Biochemist: How does a small helical binder grip a surface that mixes greasy side chains with polar and positively charged ones? That is the problem at this site on a DUF924 domain-containing protein from Hyphomonadaceae.

The target sequence is: MYTDNAAIGRDLIEKKRSTRPLQTPGDVLNFWFDDAASDPEKLEGRNQLWWSGDEEIDRLVATRGVTLLARLASGLAQDWAKRGAAERLAAIVAIDQFTRNIFRDTEFAFENDALALKLCKDGLLKEEDKVLAPVKRWFFYLPLMHSENLADQDRCVELFENLLEDTDDAYYSTIKNALEFAIKHRDVIQKYGRFPHRNAVLERKSTPAELDYLAQPGAGF

The starting minibinder, 67 residues long, is: MEGYLKVLLEVAKQLAESEDPEVFISAIDGIQDILDGAEDEDDPETKKLAEELEEVLEKFIEKQKKK

Structural biologist: We can take it one mutation at a time, comparing each with the best design so far. All the structures and binding outcomes here are computed, not measured.

Biochemist: The first round is S26E, in the binder's second helix, where Ser26 only grazes the target's Pro21 and Gln23. Which word fits the predicted binding, stronger or weaker?

Structural biologist: Stronger. Glu26 lies against the target's Arg20 and Pro21 and forms a salt bridge with that arginine, so both reach and negative charge probably help. Elsewhere, binder Ile34 picks up target Thr67, while binder Val11 leaves target Val66. S26E carries forward.

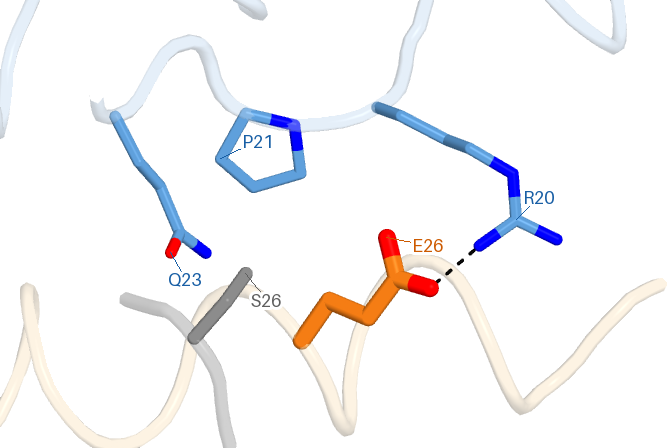
S26E beside target Arg20, Pro21 and Gln23, with the old side chain in gray, the new one in orange and target residues in blue. Here and below, any dashes link polar atoms that lie close in one sampled model; a bond that most other predictions lack is treated as absent in the text.

Biochemist: Tyr4, in the binder's first helix, rests on target Leu69, Ala70 and Phe103 and hydrogen-bonds to Asn112. I wonder whether Y4L makes a weaker binder.

Structural biologist: Yes, far weaker by prediction. The leucine variant can't be placed reliably on the target, so I can't describe new contacts. Losing the large ring and its hydroxyl is a plausible cause.

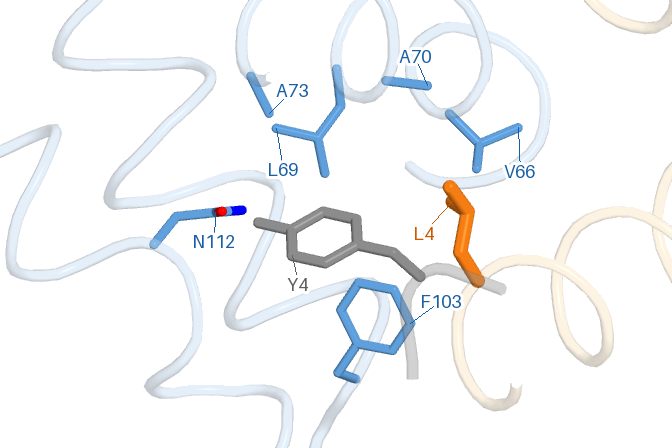
Y4L, with target residues including Leu69, Ala70, Phe103 and Asn112.

Biochemist: Y4M offers that same patch a flexible methionine in place of the tyrosine. In which direction does binding move, if any?

Structural biologist: Downward: predicted binding deteriorates sharply. Met4 still reaches target Leu69 and Phe103, but the Ala70 contact and the hydrogen bond are gone. Being hydrophobic is apparently not enough here, and Tyr4 stays.

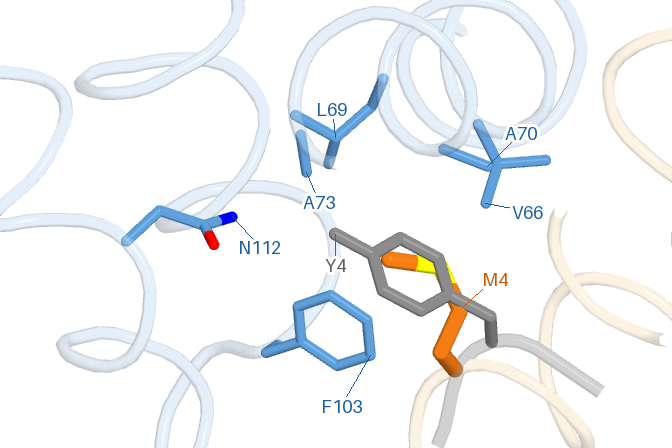
Y4M, with target residues including Leu69, Ala70, Phe103 and Asn112.

Biochemist: Binder Asp33, in the second helix, makes a salt bridge with target Arg71. Would ordering D33F give me a better binder than I have now?

Structural biologist: Yes, a better one is predicted. Phe33 gives up the salt bridge and spreads over target Ala70, Arg71 and Ser74. Covering that surface may be worth more than an ion pair that competes with water. D33F is kept.

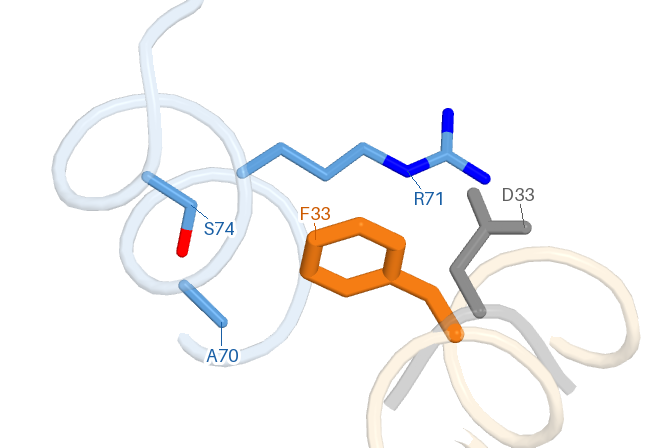
D33F beside target Ala70, Arg71 and Ser74.

Biochemist: E26V replaces the binder glutamate that pairs with target Arg20 and leans on Pro21. Stronger or weaker?

Structural biologist: Much weaker, according to the prediction, and with no dependable bound arrangement to inspect. Valine is short, uncharged and less comfortable in a helix. Since serine also trails glutamate, I infer that the salt bridge matters. Glu26 remains.

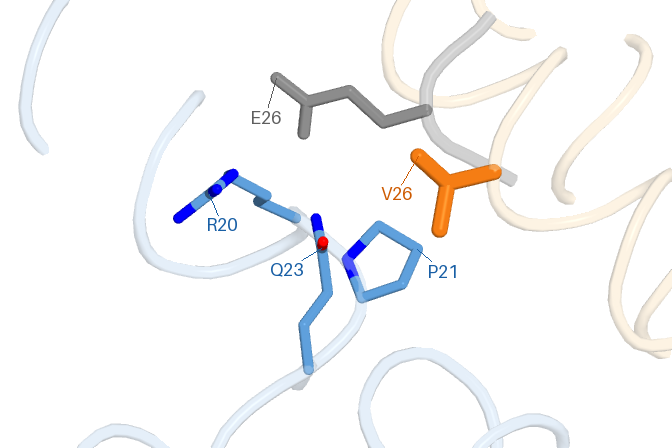
E26V beside target Arg20, Pro21 and Gln23.

Biochemist: Glu2, at the start of the binder's first helix, has no lasting contact with the target. Could you tell me whether E2K weakens binding?

Structural biologist: It is predicted to strengthen it, in fact, so E2K joins the best design so far. Lys2 has no consistent partner in this round either, and binder Val23 loses its contact with target Arg20. The contacts don't explain the gain.

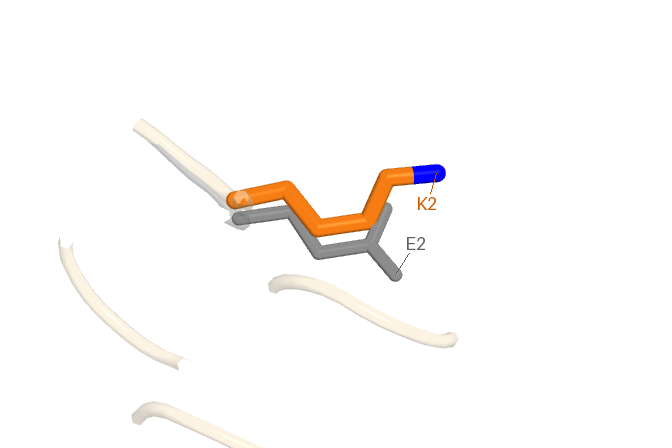
E2K, with no target residue close enough to be drawn.

Biochemist: Binder Ile34, in the second helix, sits against target Thr67 and Ala70. Which way does I34M take binding?

Structural biologist: Downward, in the computed comparison. Met34 keeps Ala70 but loses Thr67, which suggests that branched isoleucine fits this spot better than a longer, floppier chain. Ile34 stays.

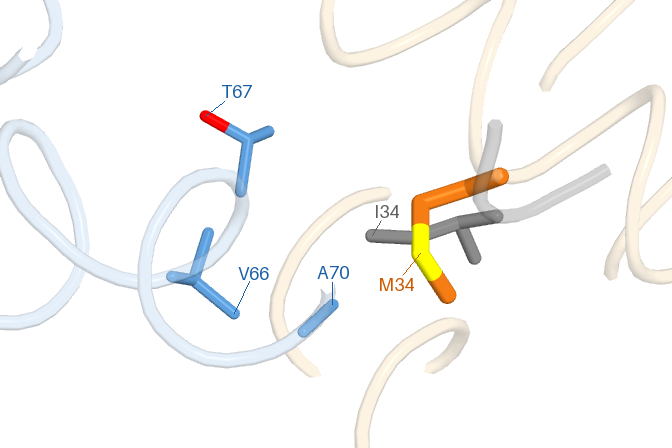
I34M beside target Val66, Thr67 and Ala70.

Biochemist: Gln14, in the binder's first helix, just brushes target Thr63. Would I get a better binder by ordering Q14E?

Structural biologist: No, an equivalent one is expected. Glu14 forms a salt bridge with target Arg59, and binder Leu15 gains contact with target Thr19. The cost of taking water away from the charges may cancel the benefit. The mutation isn't kept.

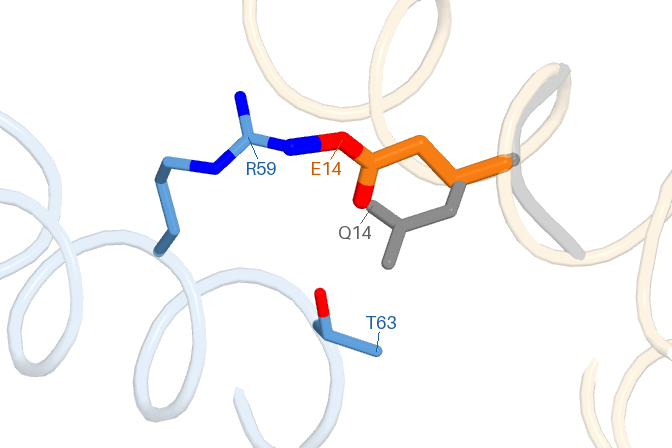
Q14E beside target Arg59 and Thr63.

Biochemist: F33V shrinks the binder side chain that covers target Ala70, Arg71 and Ser74. Is the word stronger or weaker?

Structural biologist: Neither; predicted binding is about equal. Val33 touches only Ala70. Elsewhere, binder Val11 regains target Val66, binder Glu26 trades target Pro21 for packing and a backbone hydrogen bond with Gln23, and binder Leu8 and Ile34 leave target Thr67. These shifts may balance out, or nonpolar character at position 33 may matter more than size. Phe33 is retained.

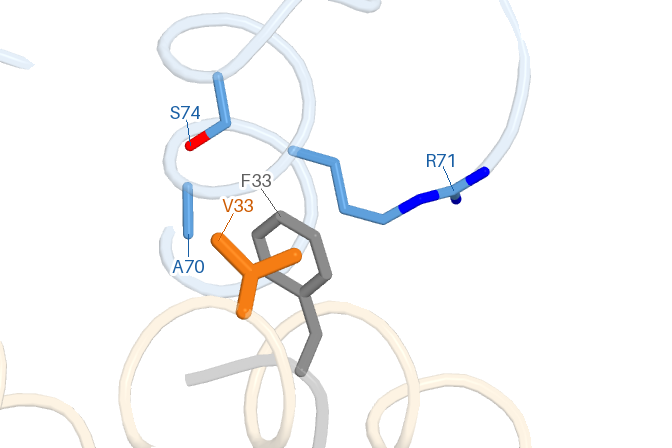
F33V beside target Ala70, Arg71 and Ser74.

Biochemist: Binder Val11, in the first helix, nestles against target Ala62 and Thr63. I wonder if V11Y gives a weaker binder.

Structural biologist: Yes, the predicted loss is large. Tyr11 hardly reaches either residue, and binder Leu8 loses target Thr67, although binder Leu15 gains Thr63. The ring is probably too bulky to sit where valine does, so Val11 stays.

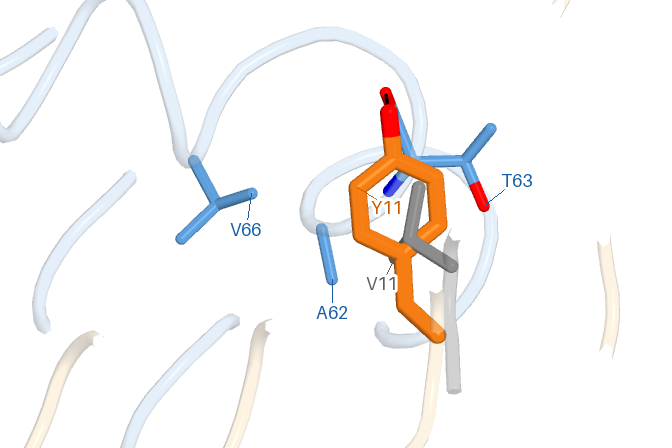
V11Y beside target Ala62, Thr63 and Val66.

Biochemist: Leu8, a turn earlier on that binder helix, contacts target Thr67. What is the direction of any change with L8M?

Structural biologist: There is essentially no change in modelled binding. Met8 touches target Val66 as well as Thr67. A flexible chain of similar size seems to be tolerated without adding anything, and the design keeps Leu8.

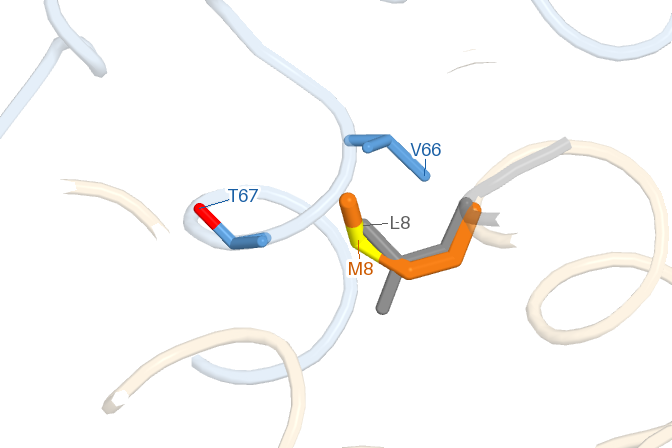
L8M beside target Val66 and Thr67.

Biochemist: Ala27, in the binder's second helix, makes only glancing contact with target Pro21. Would ordering A27M improve on what I have?

Structural biologist: Yes, it is predicted to bind better. Met27 settles onto Pro21, and binder Val23 recovers its contact with target Arg20. The longer nonpolar chain probably fills space beside the proline ring that alanine leaves empty. A27M carries forward.

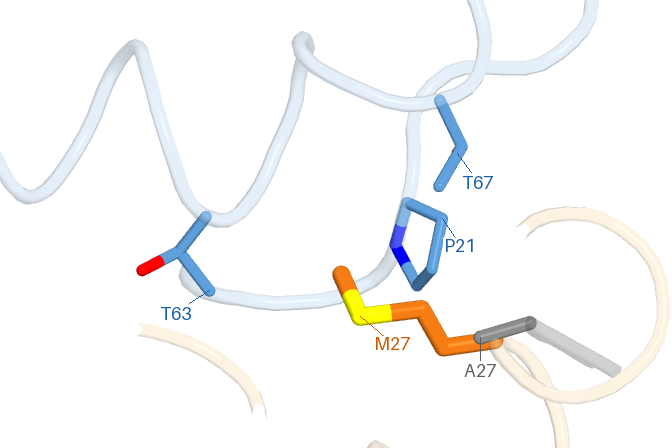
A27M beside target Pro21, Thr63 and Thr67.

Biochemist: Asp20, in the loop between those binder helices, now forms a salt bridge with target Lys16. Pick the word for D20P: stronger or weaker?

Structural biologist: Neither; the two are computed to bind about equally. Pro20 has no persistent target contact. Perhaps the salt bridge contributes little, or a stiffer loop makes up for it. Asp20 stays.

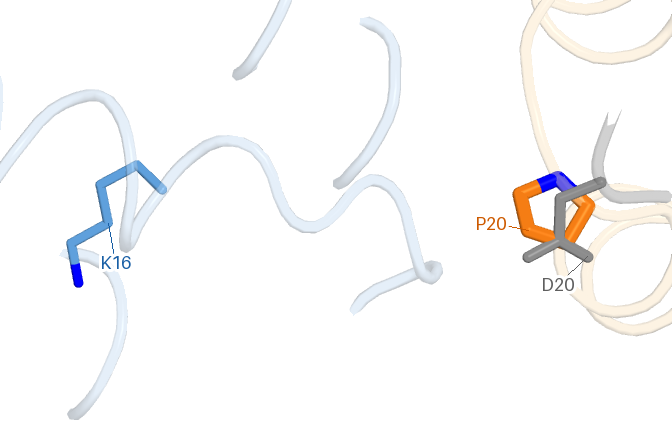
D20P beside target Lys16.

Biochemist: Binder Val7, in the first helix, fits against target Val66, Ile102 and Phe103. Might V7L make the binder weaker?

Structural biologist: Yes, far weaker in the prediction. Leu7 keeps Val66 and Ile102 and reaches target Ala62, but loses Phe103. Binder Leu8 and Val11 lose target Thr67 and Ala62 respectively, while binder Val23 gains target Thr19. One extra carbon and a shifted branch seem enough to disturb how the helix sits. Val7 remains.

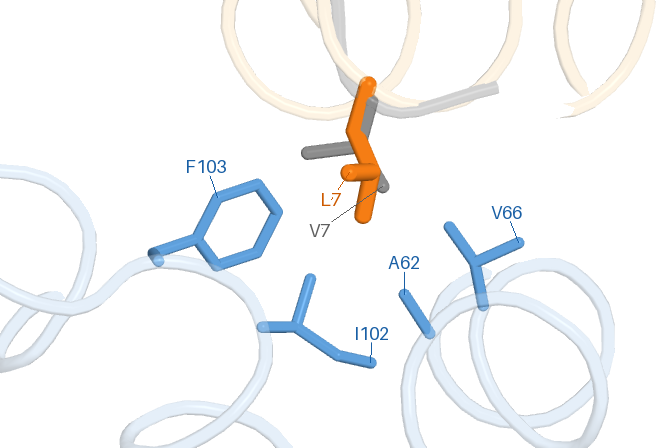
V7L beside target Ala62, Val66, Ile102 and Phe103.

Biochemist: Y4L comes up again, now in the best design so far, where Tyr4 rests on target Leu69, Ala70 and Phe103. Which way does binding go?

Structural biologist: Downward: it is predicted to be worse. Leu4 holds Ala70 and Phe103 but misses Leu69, and binder Leu8 comes off target Thr67. Tyrosine is preferred even without a steady hydrogen bond to target Asn112, which points to the reach of its ring. It stays.

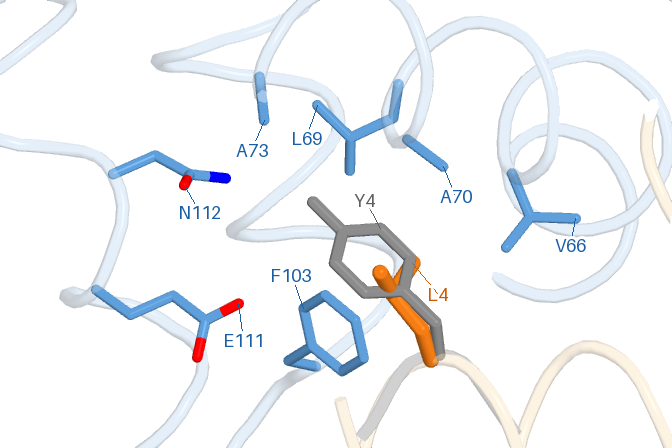
Y4L, with target residues including Leu69, Ala70, Phe103, Glu111 and Asn112.

Biochemist: L8W puts tryptophan where binder Leu8 meets target Thr67. Would that be a better binder to order?

Structural biologist: No, a much worse one is expected. Trp8 lies on target Val66 and hydrogen-bonds to Thr67. However, binder Val23 loses target Arg20, binder Phe33 loses target Ser74, and the backbone hydrogen bond between binder Asp29 and target Arg71 disappears. The big ring may lever the second helix out of position, so Leu8 is kept.

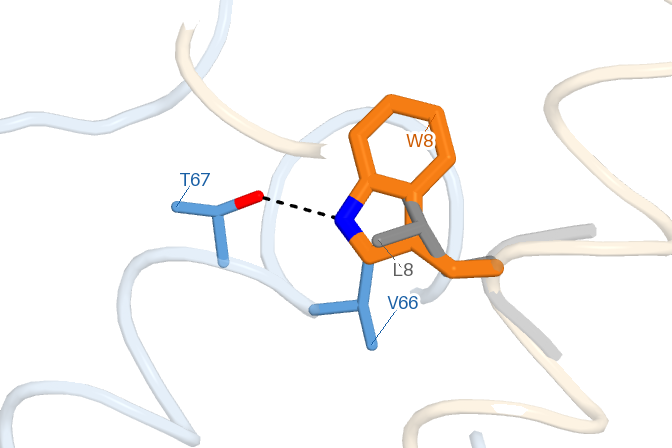
L8W beside target Val66 and Thr67.

Biochemist: V11Y also returns, with Met27 now in the binder and Val11 still against target Ala62 and Thr63. Can you tell me whether it weakens this design?

Structural biologist: Yes, predicted binding is weaker. Tyr11 contacts target Arg59 and Ala62 but not Thr63. Binder Gln14 gains a hydrogen bond to Arg59, and binder Leu8 moves from target Thr67 to Val66. The ring seems to find room only by shifting its neighbours. Val11 stays.

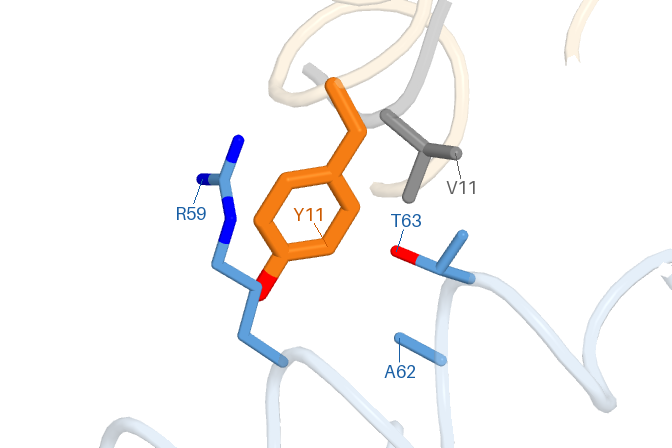
V11Y beside target Arg59, Ala62 and Thr63.

Biochemist: Which design ranks highest overall?

Structural biologist: The one combining E2K, S26E, A27M and D33F. It is predicted to bind far better than the starting design, and its interface is modelled with confidence.

Its sequence is: MKGYLKVLLEVAKQLAESEDPEVFIEMIDGIQFILDGAEDEDDPETKKLAEELEEVLEKFIEKQKKK

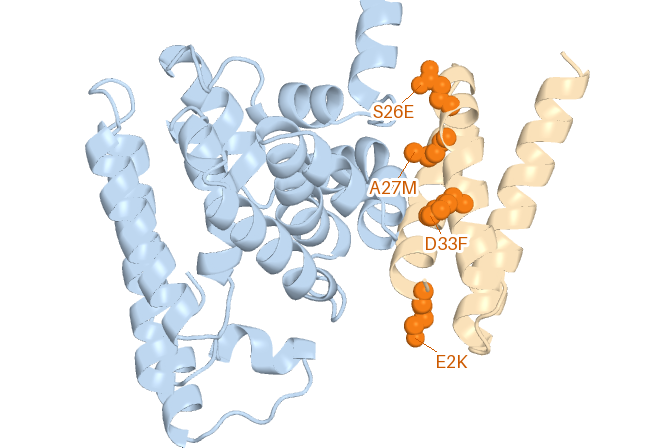
The whole final complex, with the target in pale blue, the binder in pale orange and the side chains changed by E2K, S26E, A27M and D33F as orange spheres.

Biochemist: So what does this target want from a binder?

Structural biologist: On the binder's first helix, the predictions favor a close fit: aromatic Tyr4 over target Leu69, Ala70 and Phe103, compact Val7 against Val66, Ile102 and Phe103, and compact Val11 against Ala62 and Thr63. Position 8 takes leucine or methionine beside target Thr67. Lysine is favored over glutamate at position 2; it touches target Phe108 in the final complex, though that contact is not evident when the gain first appears.

On the second helix, they favor acidic Glu26 for target Arg20, long, nonpolar Met27 for Pro21, and branched Ile34 for Thr67 and Ala70. Position 33 suits a nonpolar residue, with phenylalanine and valine about equal.

They argue against extra bulk at binder positions 7, 8 and 11, aliphatic replacements for Tyr4, valine at 26 and methionine at 34. Salt bridges need judging one by one: the pairing with target Arg20 appears valuable, while gaining one with Arg59 or losing one with Lys16 leaves predicted binding about the same.